Scientist: The target is the glutathione-dependent formaldehyde-activating protein, GFA, from Gammaproteobacteria.

Its sequence is: MQTASCNCGQLSLSVSGEPIRVSVCHCNACQKRTGSAFGVQARYPLKQVTFTGVSHHYQRVGDDGATITFKFCPHCGGNLWFTMDVMPDVVAIPLGNFADDAVHKSQLAAPSVVVYQDRCHDWVKLEGIDEVYD

The starting nanobody is: QVQLVETGGGLVQPGGSLRLSCTASGFKHPILLETWYRQAPGKQRELVAVIFVSIRETNYTDSVRGRFTISRDNTKNMVYLQMNSLKPEDTAVYYCNVGKQDSWGQGTQVTVSS

Predicted structure:
């Protein structure tokens, strides 16, 4: 059982079992969402996740046409998880939300897949990637 | 420029099968999310099937679940829609999309009638 939370702690979640996959996303929306060069998220079956606290949501239509729903803490603004309407039983959790969980840091497999590589900054290089998608 | 070519449509009787193919070009790497949509006369374009390659999962709209199968050939960079047990309500123009909502092909007509 591993725990992720927003900065203030009131919005949290726990996961059981292994993620389906861990991915890096270079799309512009993930760059804006994270305020970073790319996003990294672990995806879990919804049934493996338990949520606690109050969330607000924001929806957008992604480049692929799917509706993406972001759940964030209304107090501190942290985006704790997001979902896609085309895959309603899968939850994406930004990897950084697990930063306080020492077990998660020691046991999480590295990202194996990169998406939206055509949006990657020239100075980013990732090791251990098995699959690359644009 | 991204280019999409849908093939494999046609006229079939109820209960028949068709296999649609999508050839996509103009990419350096394979595409993350590949979908089939359809648009019947007088209706809005609707999602039919999706393959989410980053997690190797598929999903379908309820009306086609169990009858249609989306698949991908990574070596040929092709996406397929196997359509079995076709019904008159499946009649539509079918479109593939490769994560670029402003890039649509001409589509392929599927007509199911006796």
């Amino acid at each position: 059982m591993q725990t992720a939370s927003c900065n203030c702690g009131q919005l949290s979640l726990s996961v059981s079992g292994e993620p389906i996959r861990v991915s890096v996303c270079h799309c512009n929306a993930c760059q804006k969402r994270t305020g970073s060069a790319f996003g990294v998220q672990a995806r879990y079956p919804l049934k493996q996740v338990t949520f606690t606290g109050v969330s607000h949501h924001y929806q957008r239509v992604g480049d692929d046409g799917a509706t993406i729903t972001f759940k964030f803490c209304p107090h501190c603004g942290g985006n704790l998880w997001f979902t896609m309407d085309v895959m309603p039983d899968v939850v994406a959790i930004p990897l950084g939300n697990f930063a306080d969980d020492a077990v998660h840091k020691s046991q999480l497999a590295a990202p194996s897949v990169v998406v939206y590589q055509d949006r990657c900054h020239d100075w980013v290089k990732l090791e251990g990637i098995d699959e690359v998608y644009d | 420029q991204v280019q999409l070519v849908e093939t494999g449509g046609g006229l079939v009787q109820p209960g028949g099968s068709l296999r649609l193919s999508c050839t996509a070009s103009g990419f350096k790497h394979p595409i993350l999310l590949e979908t089939w949509y359809r648009q019947a006369p007088g209706k809005q374009r609707e999602l039919v099937a999706v393959i989410f390659v980053s997690i190797r999962e598929t999903n379908y709209t309820d009306s086609v679940r169990g009858r249609f199968t989306i698949s991908r050939d990574n070596t040929k960079n092709m996406v397929y829609l196997q359509m079995n047990s076709l019904k008159p309500e499946d009649t539509a123009v079918y479109y593939c999309n490769v994560g670029k909502q402003d890039s649509w092909g001409q589509g392929t007509q599927v007509t199911v009638s006796s």

Colleague: None of these binders has been made or assayed, so every structure and binding effect is a prediction.

Scientist: Numbering straight along each chain, what happens on changing the binder's histidine 29 to phenylalanine, in CDR1?

Colleague: That is predicted to destabilize the complex. His29 lies against the target's Gln117, Val132, Tyr133 and Asp134, and hydrogen-bonds to Asp134 through both side chain and backbone. Phenylalanine has no polar ring atoms, but the mutant cannot be placed reliably, so the cause is unclear. The starting design remains our reference.

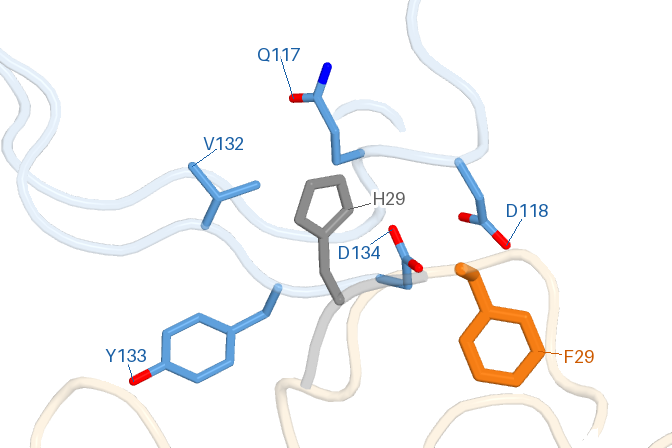
Histidine 29 to phenylalanine, laid onto the earlier pose, with the old side chain gray, the new one orange, and target residues Gln117, Asp118, Val132, Tyr133 and Asp134 blue. Throughout, dashed lines are the polar contacts of just the one model drawn; a bond that most other predictions lack is treated as absent in the text.

Scientist: What about asparagine 97 to lysine, in CDR3?

Colleague: It is predicted to be damaging. Asn97 only grazes the target's Asp64. A lysine might seem a natural partner for that acid, but no dependable binding arrangement emerges, so nothing supports a salt bridge.

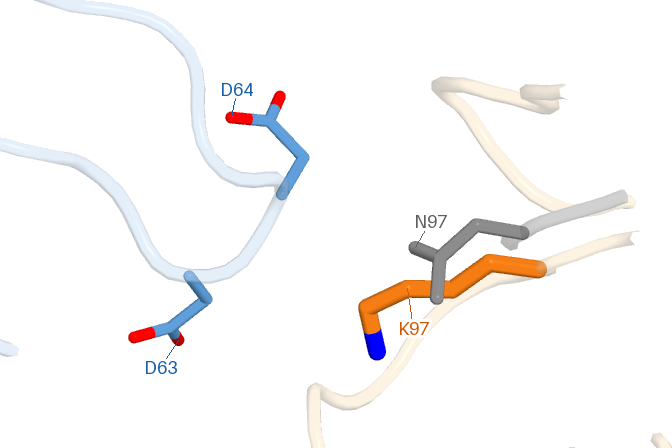
Asparagine 97 to lysine, with the target's Asp63 and Asp64.

Scientist: And serine 54 to tyrosine, in CDR2?

Colleague: The prediction is a less stable complex. Ser54 sits just within reach of the target's Arg21, Arg43, Val113 and Val115. A large ring may not fit among those neighbours, though that is an inference, since the mutant's placement is uncertain.

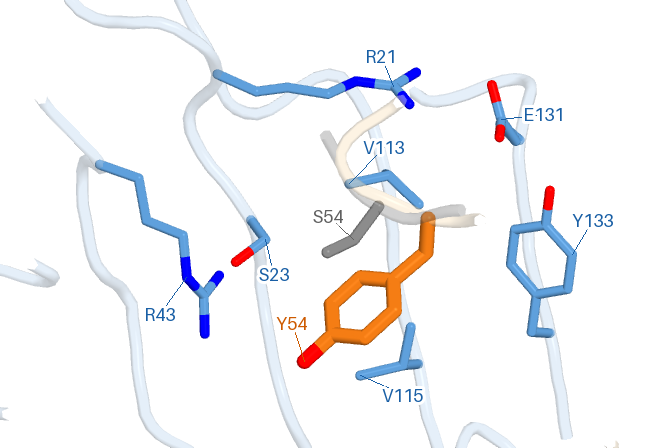
Serine 54 to tyrosine, with target residues including Arg21, Arg43, Val113 and Val115.

Scientist: How does lysine 28 to glutamine fare, in CDR1?

Colleague: This change is predicted to be damaging. Lys28 hydrogen-bonds to the target's Asp134 through its backbone, which glutamine could also do, yet the mutant has no trustworthy position on the target. Perhaps the positive charge helps near that acid.

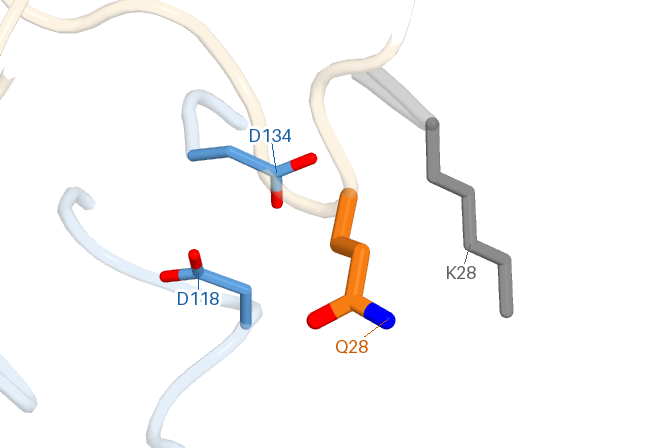
Lysine 28 to glutamine, laid onto the earlier pose, with the target's Asp118 and Asp134.

Scientist: What does valine 50 to phenylalanine do, in CDR2?

Colleague: It is predicted to destabilize the complex. Val50 lightly brushes the target's Val86 and Met87. Phenylalanine matches their hydrophobic character but may be too bulky for the space. Without a reliable model of the bound mutant, that stays a guess.

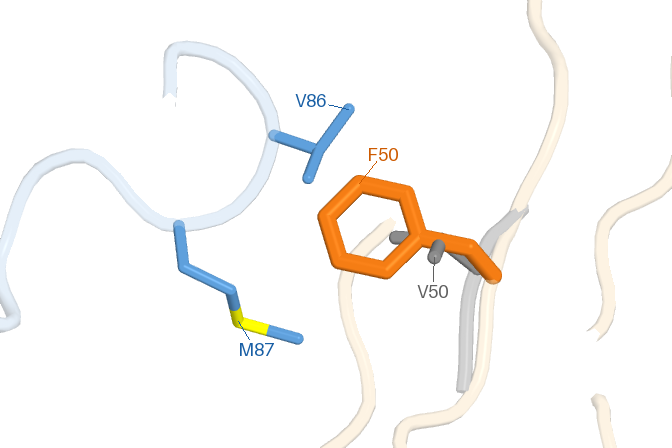
Valine 50 to phenylalanine, laid onto the earlier pose, with the target's Val86 and Met87.

Scientist: And leucine 32 to serine, in CDR1?

Colleague: That is predicted to stabilize the complex, and the mutant becomes the reference. Leu32 rests against the target's Val115 and Tyr116, with a backbone hydrogen bond to Asp134. Serine keeps Val115, gives up the others and meets Tyr133, while the binder's Asn97 settles against the target's Asp64. The smaller side chain may let the loops seat more comfortably.

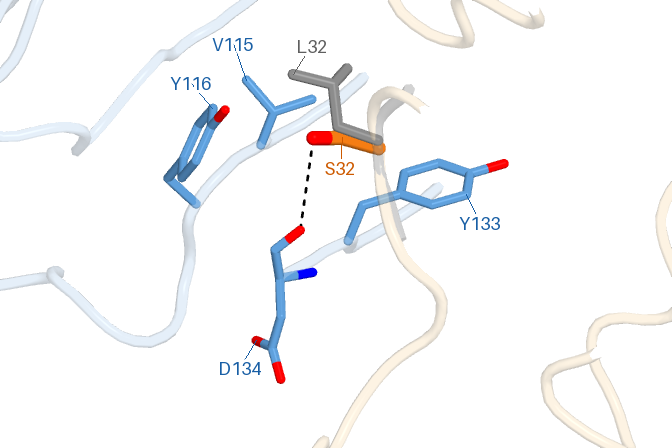
Leucine 32 to serine, with the target's Val115, Tyr116, Tyr133 and Asp134.

Scientist: With Ser32 in place, what about glycine 99 to asparagine, in CDR3?

Colleague: A damaging effect is predicted. Gly99 skims the target's Asp63, Asp64 and Tyr116. Asparagine makes only faint contact with Asp64 and Gly65, and the binder sits differently. Glycine's small size or backbone freedom may be what this loop needs.

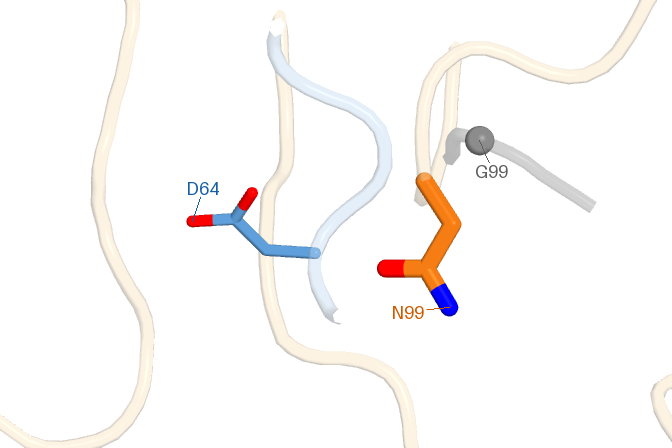
Glycine 99 to asparagine, with the old binder laid onto the new pose and the target's Asp64.

Scientist: What comes of arginine 56 to glutamate, in CDR2?

Colleague: The reversal is predicted to destabilize the complex. Arg56 forms a salt bridge with the target's Glu131 but lies near the positive Arg21. Glutamate inverts this, touching and pairing with Arg21 while facing a like charge in Glu131. The binder's Glu57 also loses contact with the target's Met87. The change seems to swap one repulsion for another at a cost in packing.

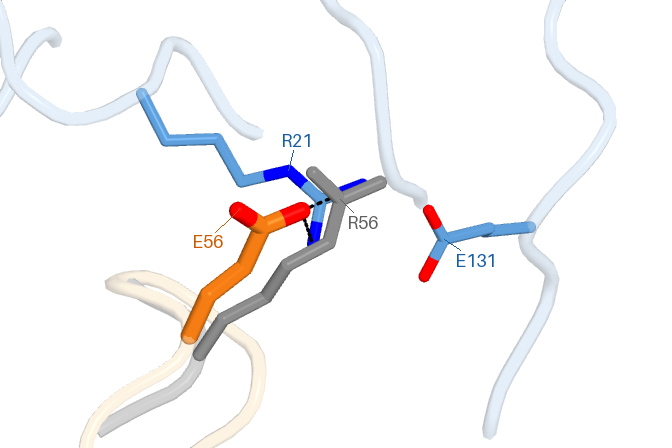
Arginine 56 to glutamate, with the target's Arg21 and Glu131.

Scientist: And next door, glutamate 57 to leucine?

Colleague: It is predicted to be advantageous, so Leu57 joins Ser32 in the reference. Both side chains lie against the target's Met87. With the partner unchanged, the likely explanation is chemical: a hydrocarbon suits methionine better than a carboxylate, which is costly to shield from water.

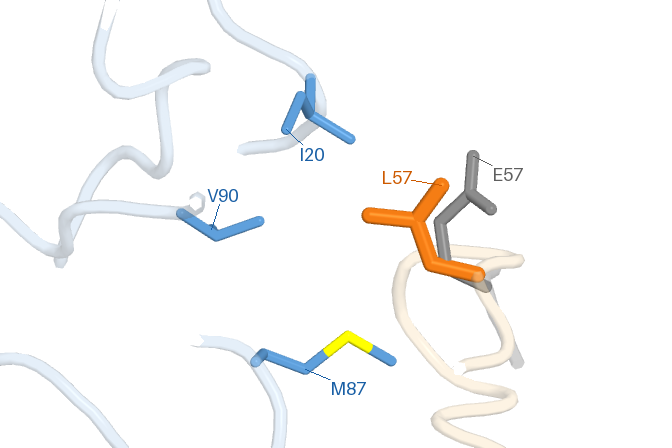
Glutamate 57 to leucine, with the target's Ile20, Met87 and Val90.

Scientist: How about asparagine 59 to arginine, also in CDR2?

Colleague: That is predicted to be damaging. Asn59 hydrogen-bonds to the backbone of the target's Val86 and touches Met87. Arginine keeps Met87 but trades the hydrogen bond for a salt bridge with Asp89. Elsewhere, the binder's Ser32 gains hydrogen bonding to the target's Asp134, and a backbone bond to the target's Arg21 passes from Ser54 to Val53. The binder's Ile31 and Val50 lose their packing against Asp134 and Val86, respectively. The new bonds apparently do not repay the disturbed fit.

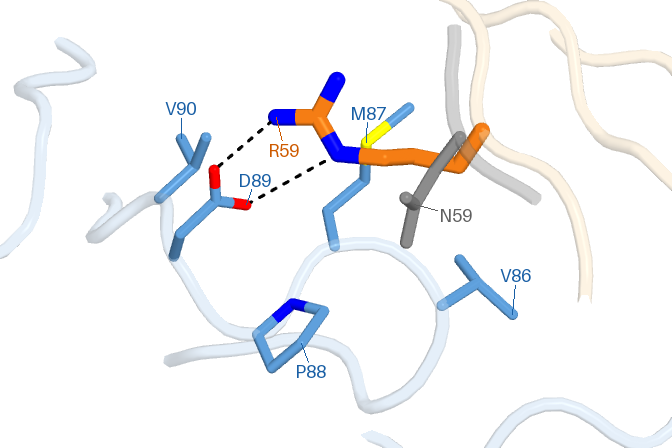
Asparagine 59 to arginine, with target residues including Val86, Met87 and Asp89.

Scientist: What happens with valine 53 to serine, in the same loop?

Colleague: This change is predicted to stabilize the complex and is carried into the reference. Val53 leans on the target's Tyr133. Serine preserves that contact and adds a hydrogen bond to Tyr133 through its own backbone, while the binder's Leu33 reaches the target's Met84. Removing the branched side chain may let the main chain approach more closely.

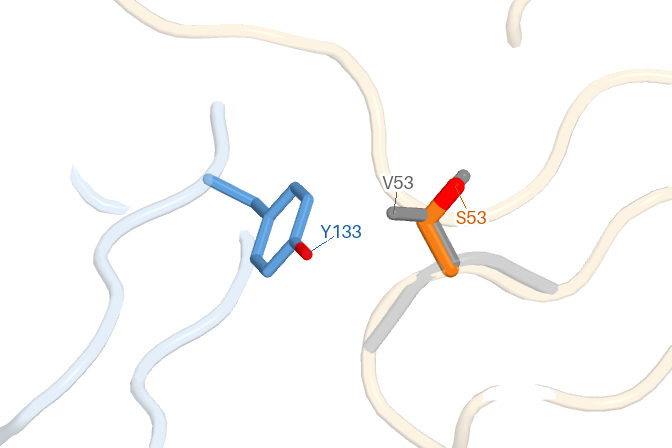
Valine 53 to serine, with the target's Tyr133.

Scientist: And aspartate 102 to serine, in CDR3?

Colleague: It is predicted to be tolerated, with no clear gain, so the reference keeps Asp102. Neither residue makes lasting contact with the target, which probably explains why the charge matters little.

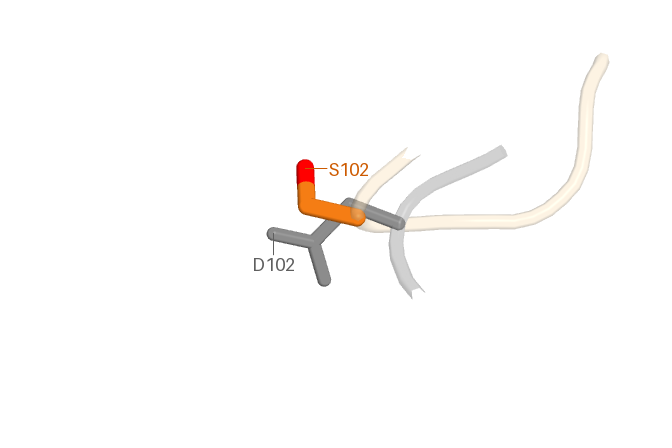
Aspartate 102 to serine, with no target residue close enough to draw.

Scientist: What about histidine 29 to glycine, in CDR1?

Colleague: The predicted effect is neutral, and His29 stays. Glycine retains the backbone hydrogen bond to the target's Asp134 but loses everything the ring contributes. The binder's Lys28 and Ile31 also let go of Asp134, while Leu57 picks up the target's Ile20. Either that compensates, or the ring is worth less than its contacts suggest.

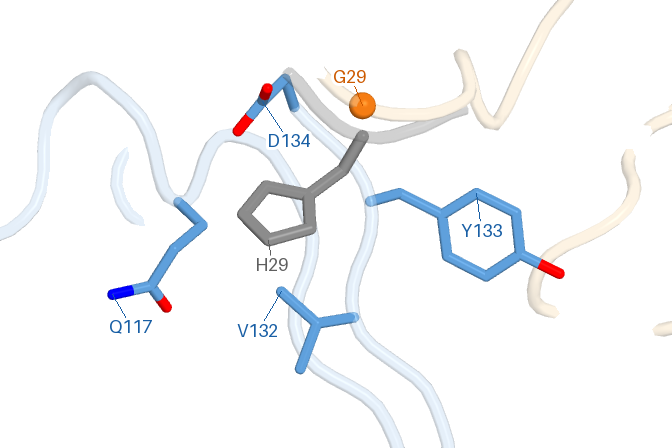
Histidine 29 to glycine, with the target's Gln117, Val132, Tyr133 and Asp134.

Scientist: And histidine 29 to aspartate?

Colleague: That is predicted to destabilize the complex severely. Histidine's contacts with the target's Gln117 and Val132 through Asp134 disappear, aspartate finds no steady partner, and the binder adopts another orientation. Since glycine is tolerated, losing the ring is an unlikely explanation. Repulsion from Asp134 is more plausible.

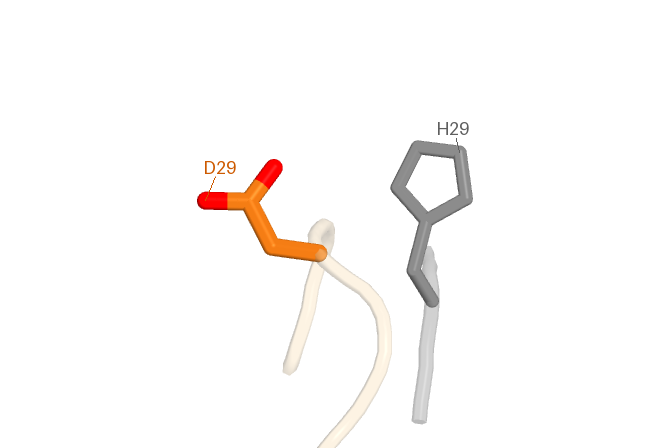
Histidine 29 to aspartate, with the old binder laid onto the new pose and no target residue close enough to draw.

Scientist: How does phenylalanine 27 to isoleucine fare, in CDR1?

Colleague: It is predicted to be tolerated, leaving the reference as it is. Phe27 rests against the target's Asp134, whereas isoleucine hardly reaches it. That contact appears to contribute little.

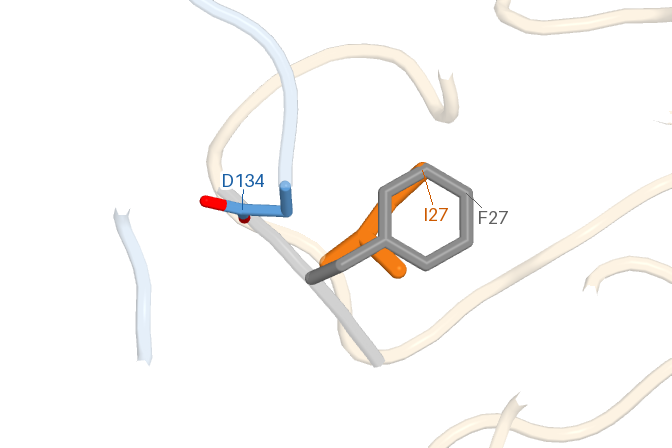
Phenylalanine 27 to isoleucine, with the target's Asp134.

Scientist: What about isoleucine 31 to tyrosine, in that loop too?

Colleague: The change is predicted to be damaging. Both residues lie against the target's Asp134, so the contacts do not explain the result. The larger ring may be harder for the loop to accommodate.

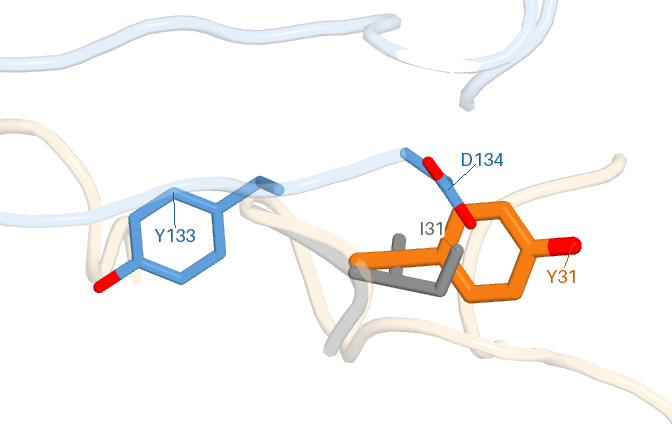
Isoleucine 31 to tyrosine, with the target's Tyr133 and Asp134.

Scientist: And histidine 29 to tyrosine?

Colleague: Tyrosine is predicted to be tolerated without advantage, so His29 remains. It covers the same target residues, Gln117, Val132, Tyr133 and Asp134, and keeps the backbone hydrogen bond to Asp134 while losing the side-chain one. Histidine, glycine and tyrosine share that backbone bond, suggesting it matters more than the ring. Phenylalanine's result remains unexplained, although it arises in the starting design, a different background.

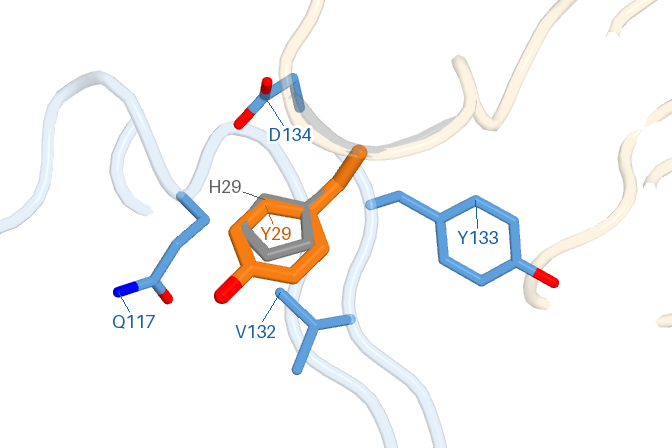
Histidine 29 to tyrosine, with the target's Gln117, Val132, Tyr133 and Asp134.

Scientist: Which design comes out best overall?

Colleague: The one combining leucine 32 to serine, valine 53 to serine and glutamate 57 to leucine. It is predicted to form a far more stable complex than the starting design, and its interface is modelled with confidence.

Its sequence is: QVQLVETGGGLVQPGGSLRLSCTASGFKHPISLETWYRQAPGKQRELVAVIFSSIRLTNYTDSVRGRFTISRDNTKNMVYLQMNSLKPEDTAVYYCNVGKQDSWGQGTQVTVSS

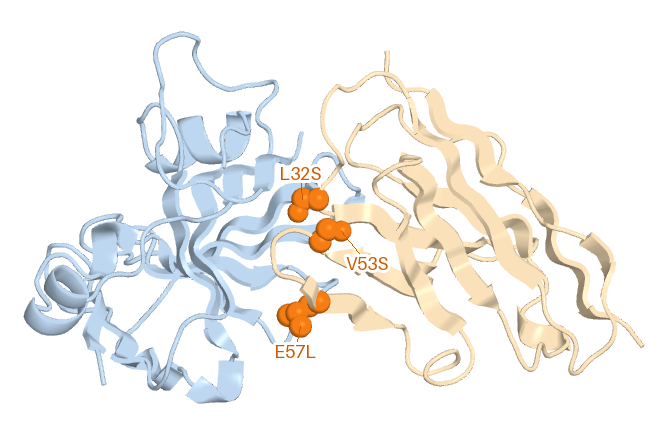
The whole final complex, with the target pale blue, the binder pale orange and the side chains that differ from the start as orange spheres.

Scientist: So what does this target want from a binder?

Colleague: The predictions favor an interface carried mainly by CDR1 and CDR2. The backbone of binder residues 28 to 30 holds the target's Asp134, while small serines at 32 and 53 fit against Tyr133. Lysine is preferred to glutamine at 28. Position 29 accepts histidine, tyrosine or glycine, but aspartate is strongly disfavored, and phenylalanine is disfavored in the starting background.

The target's hydrophobic patch of Met84, Val86 and Met87 is met by the binder's Leu33, framework Leu47, Val50, Phe52 and Leu57, with leucine preferred to glutamate at 57. Beside it, the predictions favor Asn59 for its bond to the target's backbone, and Arg56 paired with the target's Glu131.

They argue against bulky rings at binder positions 31, 50 and 54, and against lysine at 97 or asparagine at 99 in the lightly engaged CDR3. They also disfavor glutamate at 56 and arginine at 59, where a new salt bridge comes at the expense of existing contacts.